Shaping a nanobody against a BLUF domain-containing protein

The site on this BLUF domain-containing protein from Micromonosporaceae poses a mixed chemical problem. Aromatic side chains lie among charged ones, across a helix and a neighbouring loop and strand, so a binder must cover greasy surface while satisfying the polar groups it buries.

Target sequence: MIYCSRRSDDLRPEGLFSIRDQAVWNNAHRDLTGVLLFNRDRFLQCLEGERRTVTATFCTICQDARHEEIALMSVRDIVERSFPDWSMGLVDGDSASLRAAIGDVLTTDRFDPEGMPAETTITLMQRMRTLRFAY

Starting nanobody: QVQLVETGGGSVQAGDSLTLSCAASERILSSYDLGWYRQVPGKEREPVAALNRRSGSTNYADSVEGRFTISRDNAKNTMYLRMSSLKPEDTAVYYCAATRDLGRRSSLKYWGQGTQVTVSS

In silico complex, binder last:
Amino acid sequence: MIYCSRRSDDLRPEGLFSIRDQAVWNNAHRDLTGVLLFNRDRFLQCLEGERRTVTATFCTICQDARHEEIALMSVRDIVERSFPDWSMGLVDGDSASLRAAIGDVLTTDRFDPEGMPAETTITLMQRMRTLRFAY
Amino acid sequence: QVQLVETGGGSVQAGDSLTLSCAASERILSSYDLGWYRQVPGKEREPVAALNRRSGSTNYADSVEGRFTISRDNAKNTMYLRMSSLKPEDTAVYYCAATRDLGRRSSLKYWGQGTQVTVSS
């Protein structure tokens, strides 16, 4: 499952790490994996696991005030996980290393997930499988 | 290599409080994600509480939320689990754990030997 959302204007860096840490805790308990890409104003998240568990987790996220204007981008069955080692990887969407790896699929200088076609977000996630996450 | 030693387990009555301590090797809990786990015989070890190394954020299992508190004292190189309003279902062997990154499923966890907590009704 891939979805994007708007980052609340008042979300401080401590709040971003709290979102990641709560996701790590919840996903580790539910056999879920994924990544959260962020910039100043947007989130793009991939969530992988058992269908009913992913669905229930997404419904909980939709009630979280820290995620605004949530848009579901794609849902598909997978044979193997893209991020099998990550309960929740945190990635800076504007980092130089990410831009070097995926710059040819970005249409702007900024990471803008809401403007991406769903197929572009799938390609982005496939390329991110080889990245080292700093967080 | 991180070495962890739990102390403070024992037998108590329902409604009592108990504090578990976990002393680490000199090298230090400030660089590790910290956790408490418990195991009832014949069941898998389950997570109880976690403390993030950088943010200091804490997370708890639903069954202990509001009753248990994870903390650390970096000067003493010790982490704690303060348990209040104990119930018979809290009876288990309690393990402290440390890992470089709880967000990585392959990150090596260092474990203590465990300490028995028994709560009588």

All structures and effects on binding here are computed, from a prediction model's assessment of the interface, and none is measured. Numbering is sequential along each chain, with no antibody scheme.

At the start, the nanobody's CDR2 faces target helix residues D21 and W25, while CDR3 runs along target D85 to S87.

Mutant 1. R104→K, R105→Y and S106→N alter a CDR3 stretch where the arginines form salt bridges with target D85 and D31, respectively, and the serine hydrogen-bonds to D85. The mutant is expected to be a far weaker binder than the start. The model cannot place it reliably, perhaps because too much of that polar network changes at once.

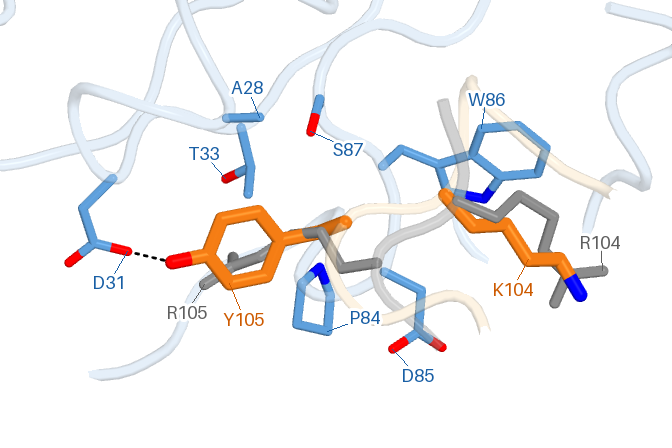
Binder edits R105→Y and R104→K near target D31, D85 and W86, with old side chains gray, new ones orange and target residues blue. Dashes in these pictures mark polar contacts in a single prediction; only those that persist from model to model count as bonds in the text.

Mutant 2. N52→W replaces a CDR2 asparagine that touches and hydrogen-bonds to target D21. The edit is expected to help, giving a new best design so far. The indole lies against target D21, V24 and W25, and binder R54 gains contact with target F17. Broader coverage of the helix probably outweighs the lost hydrogen bonding.

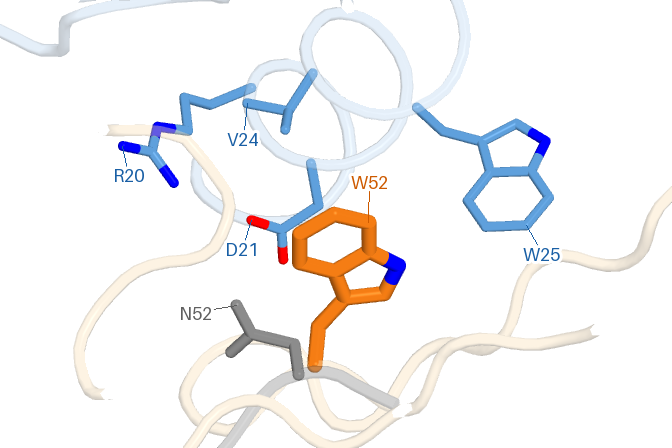
Binder edit N52→W beside target D21, V24 and W25.

Mutant 3. G103→A adds a methyl where the CDR3 backbone hydrogen-bonds to that of target S87. In silico it roughly ties the best design so far and is not kept. Alanine preserves the bond and touches target R20, V24 and W86, but losses elsewhere, including binder D101's salt bridge to target R20, may offset this.

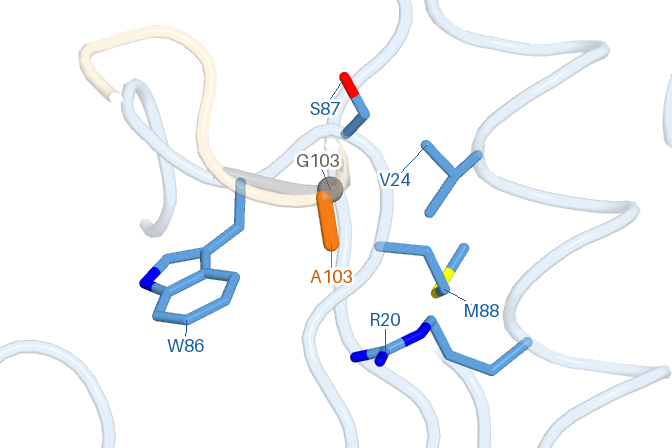
Binder edit G103→A among target R20, V24, W86 and S87.

Mutant 4. A50→F changes a CDR2 contact with target W25, while D101→Y and R105→E replace the CDR3 salt-bridge partners of target R20 and D31. The combination underperforms in silico and is dropped. Phenylalanine still meets W25 and tyrosine reaches target W86 and Y135, but glutamate finds no lasting partner. Repulsion from target D31 and D85 is a plausible contributor.

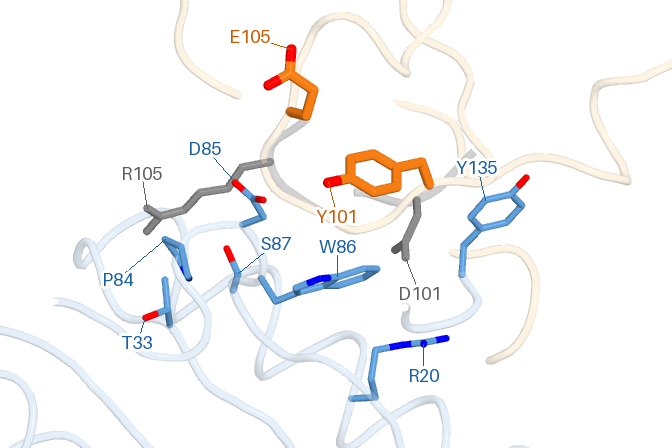
Binder edits R105→E and D101→Y with target R20, D85, W86 and Y135.

Mutant 5. R104→K swaps the CDR3 arginine that rests on target D85 and W86 and pairs with D85's charge. Predicted binding is essentially unchanged, and arginine stays. Lysine keeps the packing without the salt bridge, suggesting that this ion pair is dispensable.

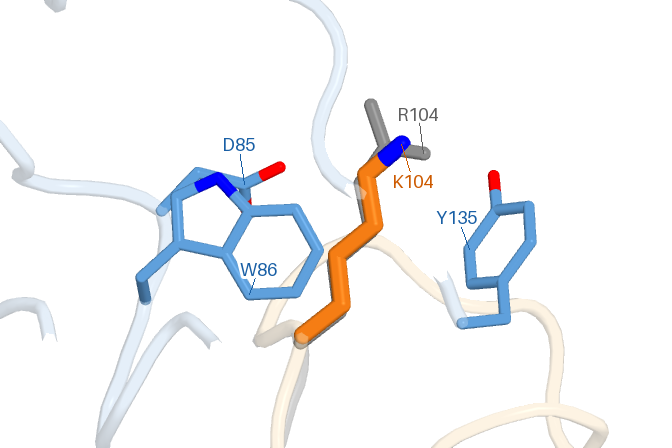
Binder edit R104→K beside target D85, W86 and Y135.

Mutant 6. R104→P replaces the same arginine over target D85 and W86. This is expected to hurt badly and is rejected. Proline touches target A28 instead, and binder G103 and R105 lose their backbone bonds to target S87 and D85. Its ring probably forces the loop out of its pairing conformation.

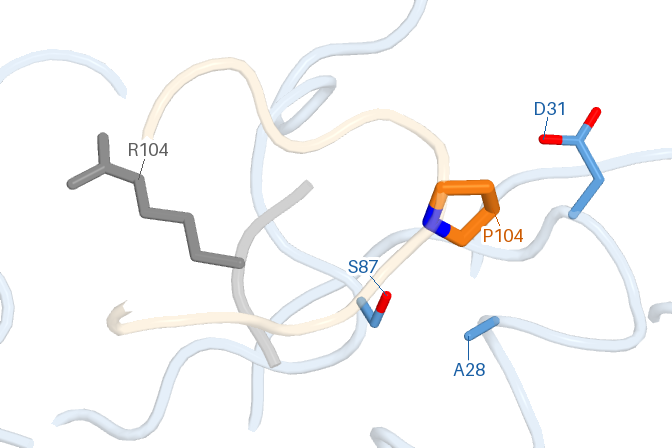
Binder edit R104→P near target A28, D31 and S87, with the old binder laid onto the new pose.

Mutant 7. L102→I, G103→D and R105→Q alter CDR3 residues that, respectively, graze target V24, pair with S87's backbone and bridge to D31. A much weaker binder is expected, so none is retained. Aspartate takes over target R20 from binder D101, while glutamine keeps the backbone bond to target D85 but loses D31. That loss may matter, though the edits are not separated.

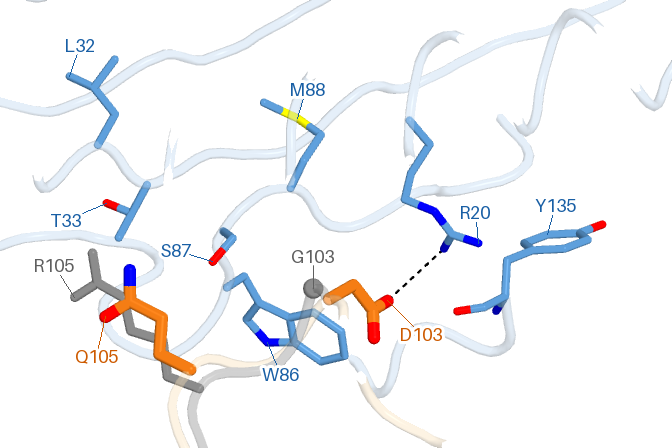
Binder edits R105→Q and G103→D with target R20, T33, W86 and S87.

Mutant 8. W52→Y and S55→Q change CDR2 residues that together cover target F17, S18, D21, V24 and W25, and G103→Q changes the partner of target S87. The mutant underperforms the best design so far in silico and is set aside. Binder Q103 adds packing and hydrogen bonds, but Y52 misses target V24 and W25, and Q55 retains only F17. Reduced helix coverage may outweigh the gains.

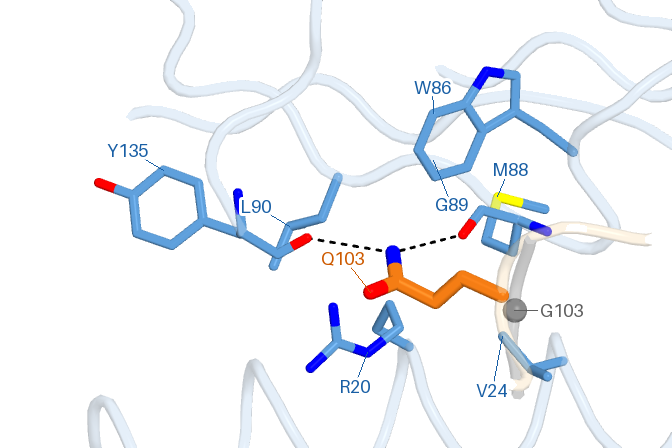
Binder edit G103→Q among target R20, V24, W86, M88 and Y135.

Mutant 9. T99→V, D101→N and G103→A all fall in CDR3, where threonine has no persistent target contact, aspartate bridges to target R20 and glycine pairs with S87. The trio outperforms in silico and becomes the best design so far. Alanine nestles against target R20, V24 and W86, and binder R105 gains target T33 and W86. Since alanine alone is neutral, the gain seems to need at least one other edit. The contacts do not say which, as valine stays clear of the target and asparagine only brushes it.

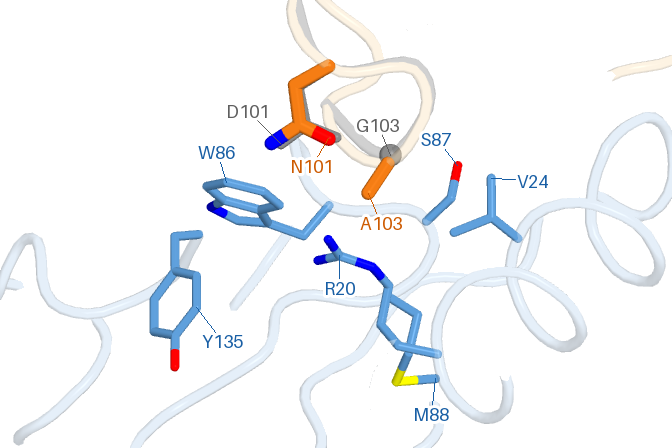
Binder edits G103→A and D101→N near target R20, V24, W86 and Y135.

Mutant 10. R54→V changes a CDR2 contact with target F17, A103→P the CDR3 alanine against R20, V24 and W86, and S106→H the serine bonded to D85. Together they are expected to hurt greatly and are discarded. Valine keeps F17 and proline still pairs with the target strand, but histidine hardly reaches D85, which binder R104 also releases. A loosened hold on that aspartate is a likely cost.

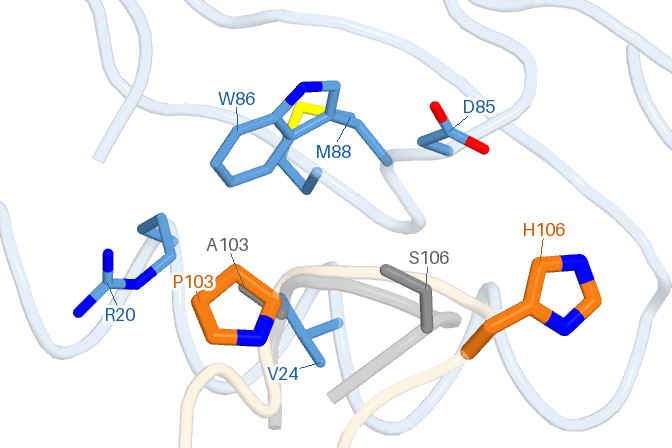
Binder edits A103→P and S106→H with target R20, V24, D85 and W86.

Mutant 11. S55→E and N59→G in CDR2, with S106→I in CDR3, replace the hydrogen-bond partners of target D21, Q22 and D85. The result is expected to be a far weaker binder and is not adopted. Glutamate lies against target E14 and F17, glycine skims W25, and isoleucine disengages. Lost hydrogen bonds and neighbouring negative charges could both contribute.

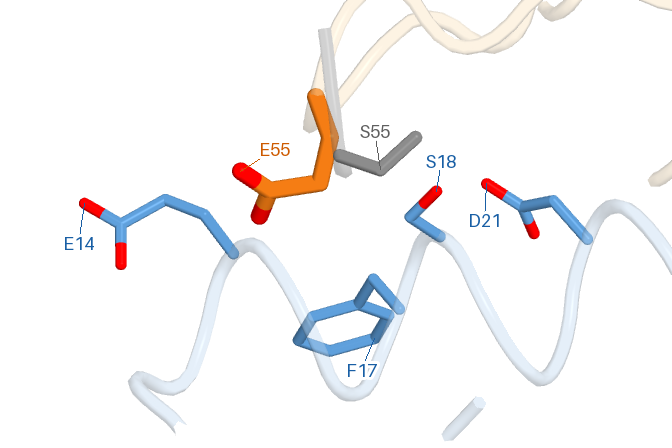
Binder edit S55→E beside target E14, F17, S18 and D21.

Mutant 12. S55→Y and N59→Q alter the CDR2 partners of target D21 and Q22, and L102→I a glancing CDR3 contact with V24. This set underperforms in silico and is left behind. Tyrosine reaches target P13, E14 and F17, glutamine rests on Q22 and W25, and isoleucine remains peripheral. The packing apparently fails to repay the hydrogen bonds lost at both CDR2 positions.

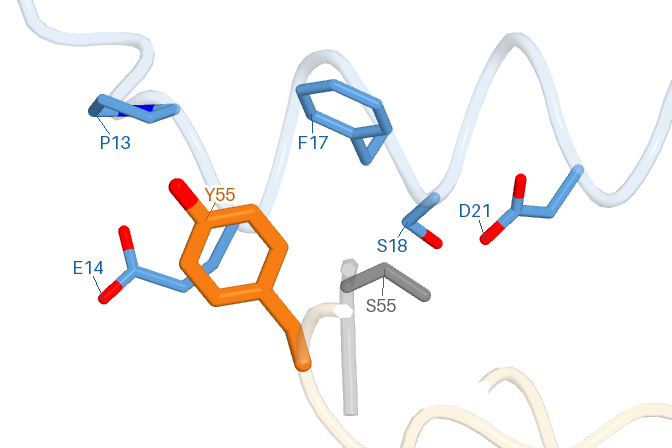
Binder edit S55→Y near target P13, E14, F17 and D21.

Mutant 13. A103→I enlarges the CDR3 side chain facing target R20, V24 and W86. It underperforms by a wide margin in silico, so alanine remains. Isoleucine touches the same residues, but the backbone bond to target S87 disappears, as do some CDR2 contacts with target F17 and W25. Its branched bulk probably props the interface open.

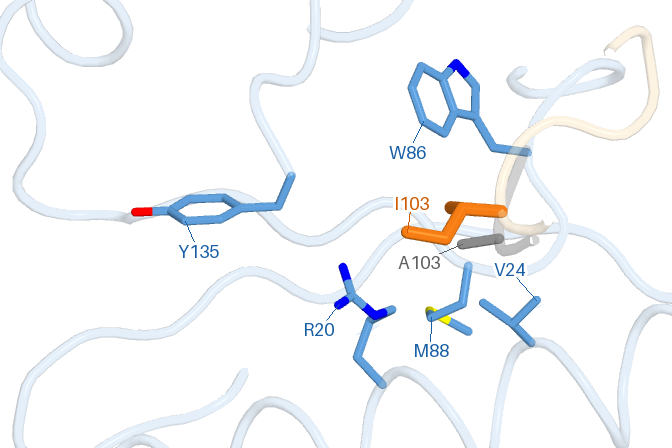
Binder edit A103→I among target R20, V24 and W86.

Mutant 14. N59→F replaces the CDR2 asparagine that hydrogen-bonds to target Q22 and leans on W25. The edit is expected to hurt severely and is not kept. The ring contacts target D21, Q22 and W25 without that bond, and binder W52 loses W25. The two binder aromatics may compete for one patch.

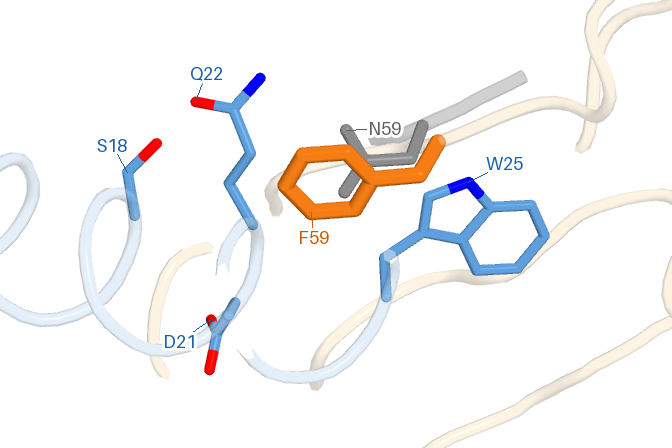
Binder edit N59→F beside target D21, Q22 and W25.

Mutant 15. A50→P and S55→A in CDR2, with R105→Q in CDR3, change residues that engage target W25, D21 and D31, respectively. A much weaker binder is expected, and the best design so far stands. Proline retains W25, alanine makes no stable contact, and glutamine bonds to target S87 but gives up D31. Weakening both loops' polar anchors is a reasonable explanation.

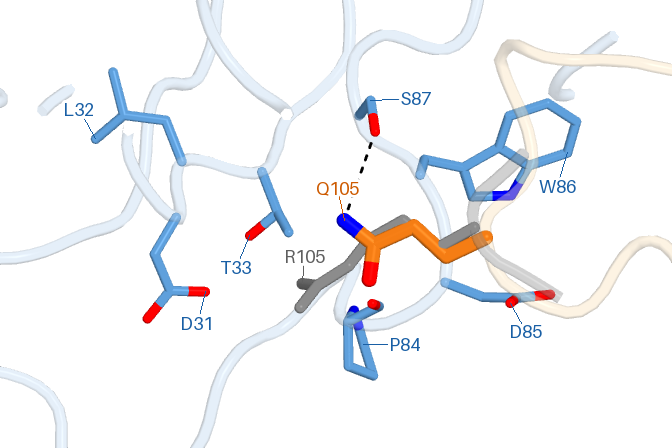
Binder edit R105→Q near target D31, D85 and S87.

The overall best is mutant 9, which carries N52→W, T99→V, D101→N and G103→A. Its interface is confidently modelled, and it is expected to be a far stronger binder than the start.

Final nanobody: QVQLVETGGGSVQAGDSLTLSCAASERILSSYDLGWYRQVPGKEREPVAALWRRSGSTNYADSVEGRFTISRDNAKNTMYLRMSSLKPEDTAVYYCAAVRNLARRSSLKYWGQGTQVTVSS

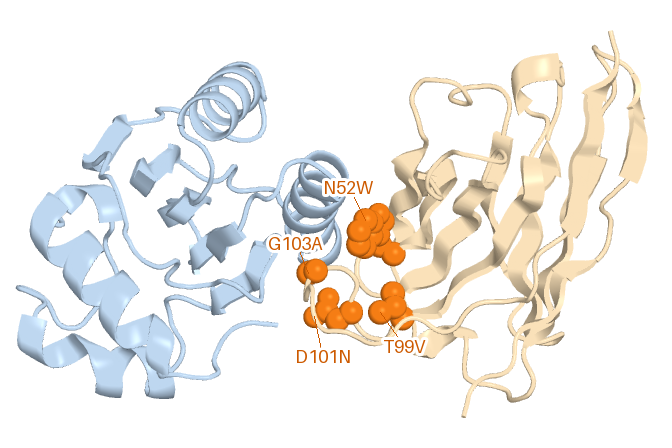
The final complex, with the target pale blue, the binder pale orange and side chains that differ from the start as orange spheres.

Against the target helix, the predictions favor tryptophan at binder position 52, spanning target D21, V24 and W25. Around it they favor compact polar residues, with binder S55 bonding to target D21 and N59 to Q22.

In CDR3, they favor backbone pairing from binder positions 103 and 105 to target S87 and D85. Position 103 suits glycine or alanine, and 104 accepts arginine or lysine. Arginine at 105 for target D31, serine at 106 for D85, and the V99 and N101 pair also appear preferred, although that evidence, like that for S55, comes from combined edits. The predictions argue against proline at 104, branched bulk at 103, phenylalanine at 59, and extra packing that costs the backbone pairing.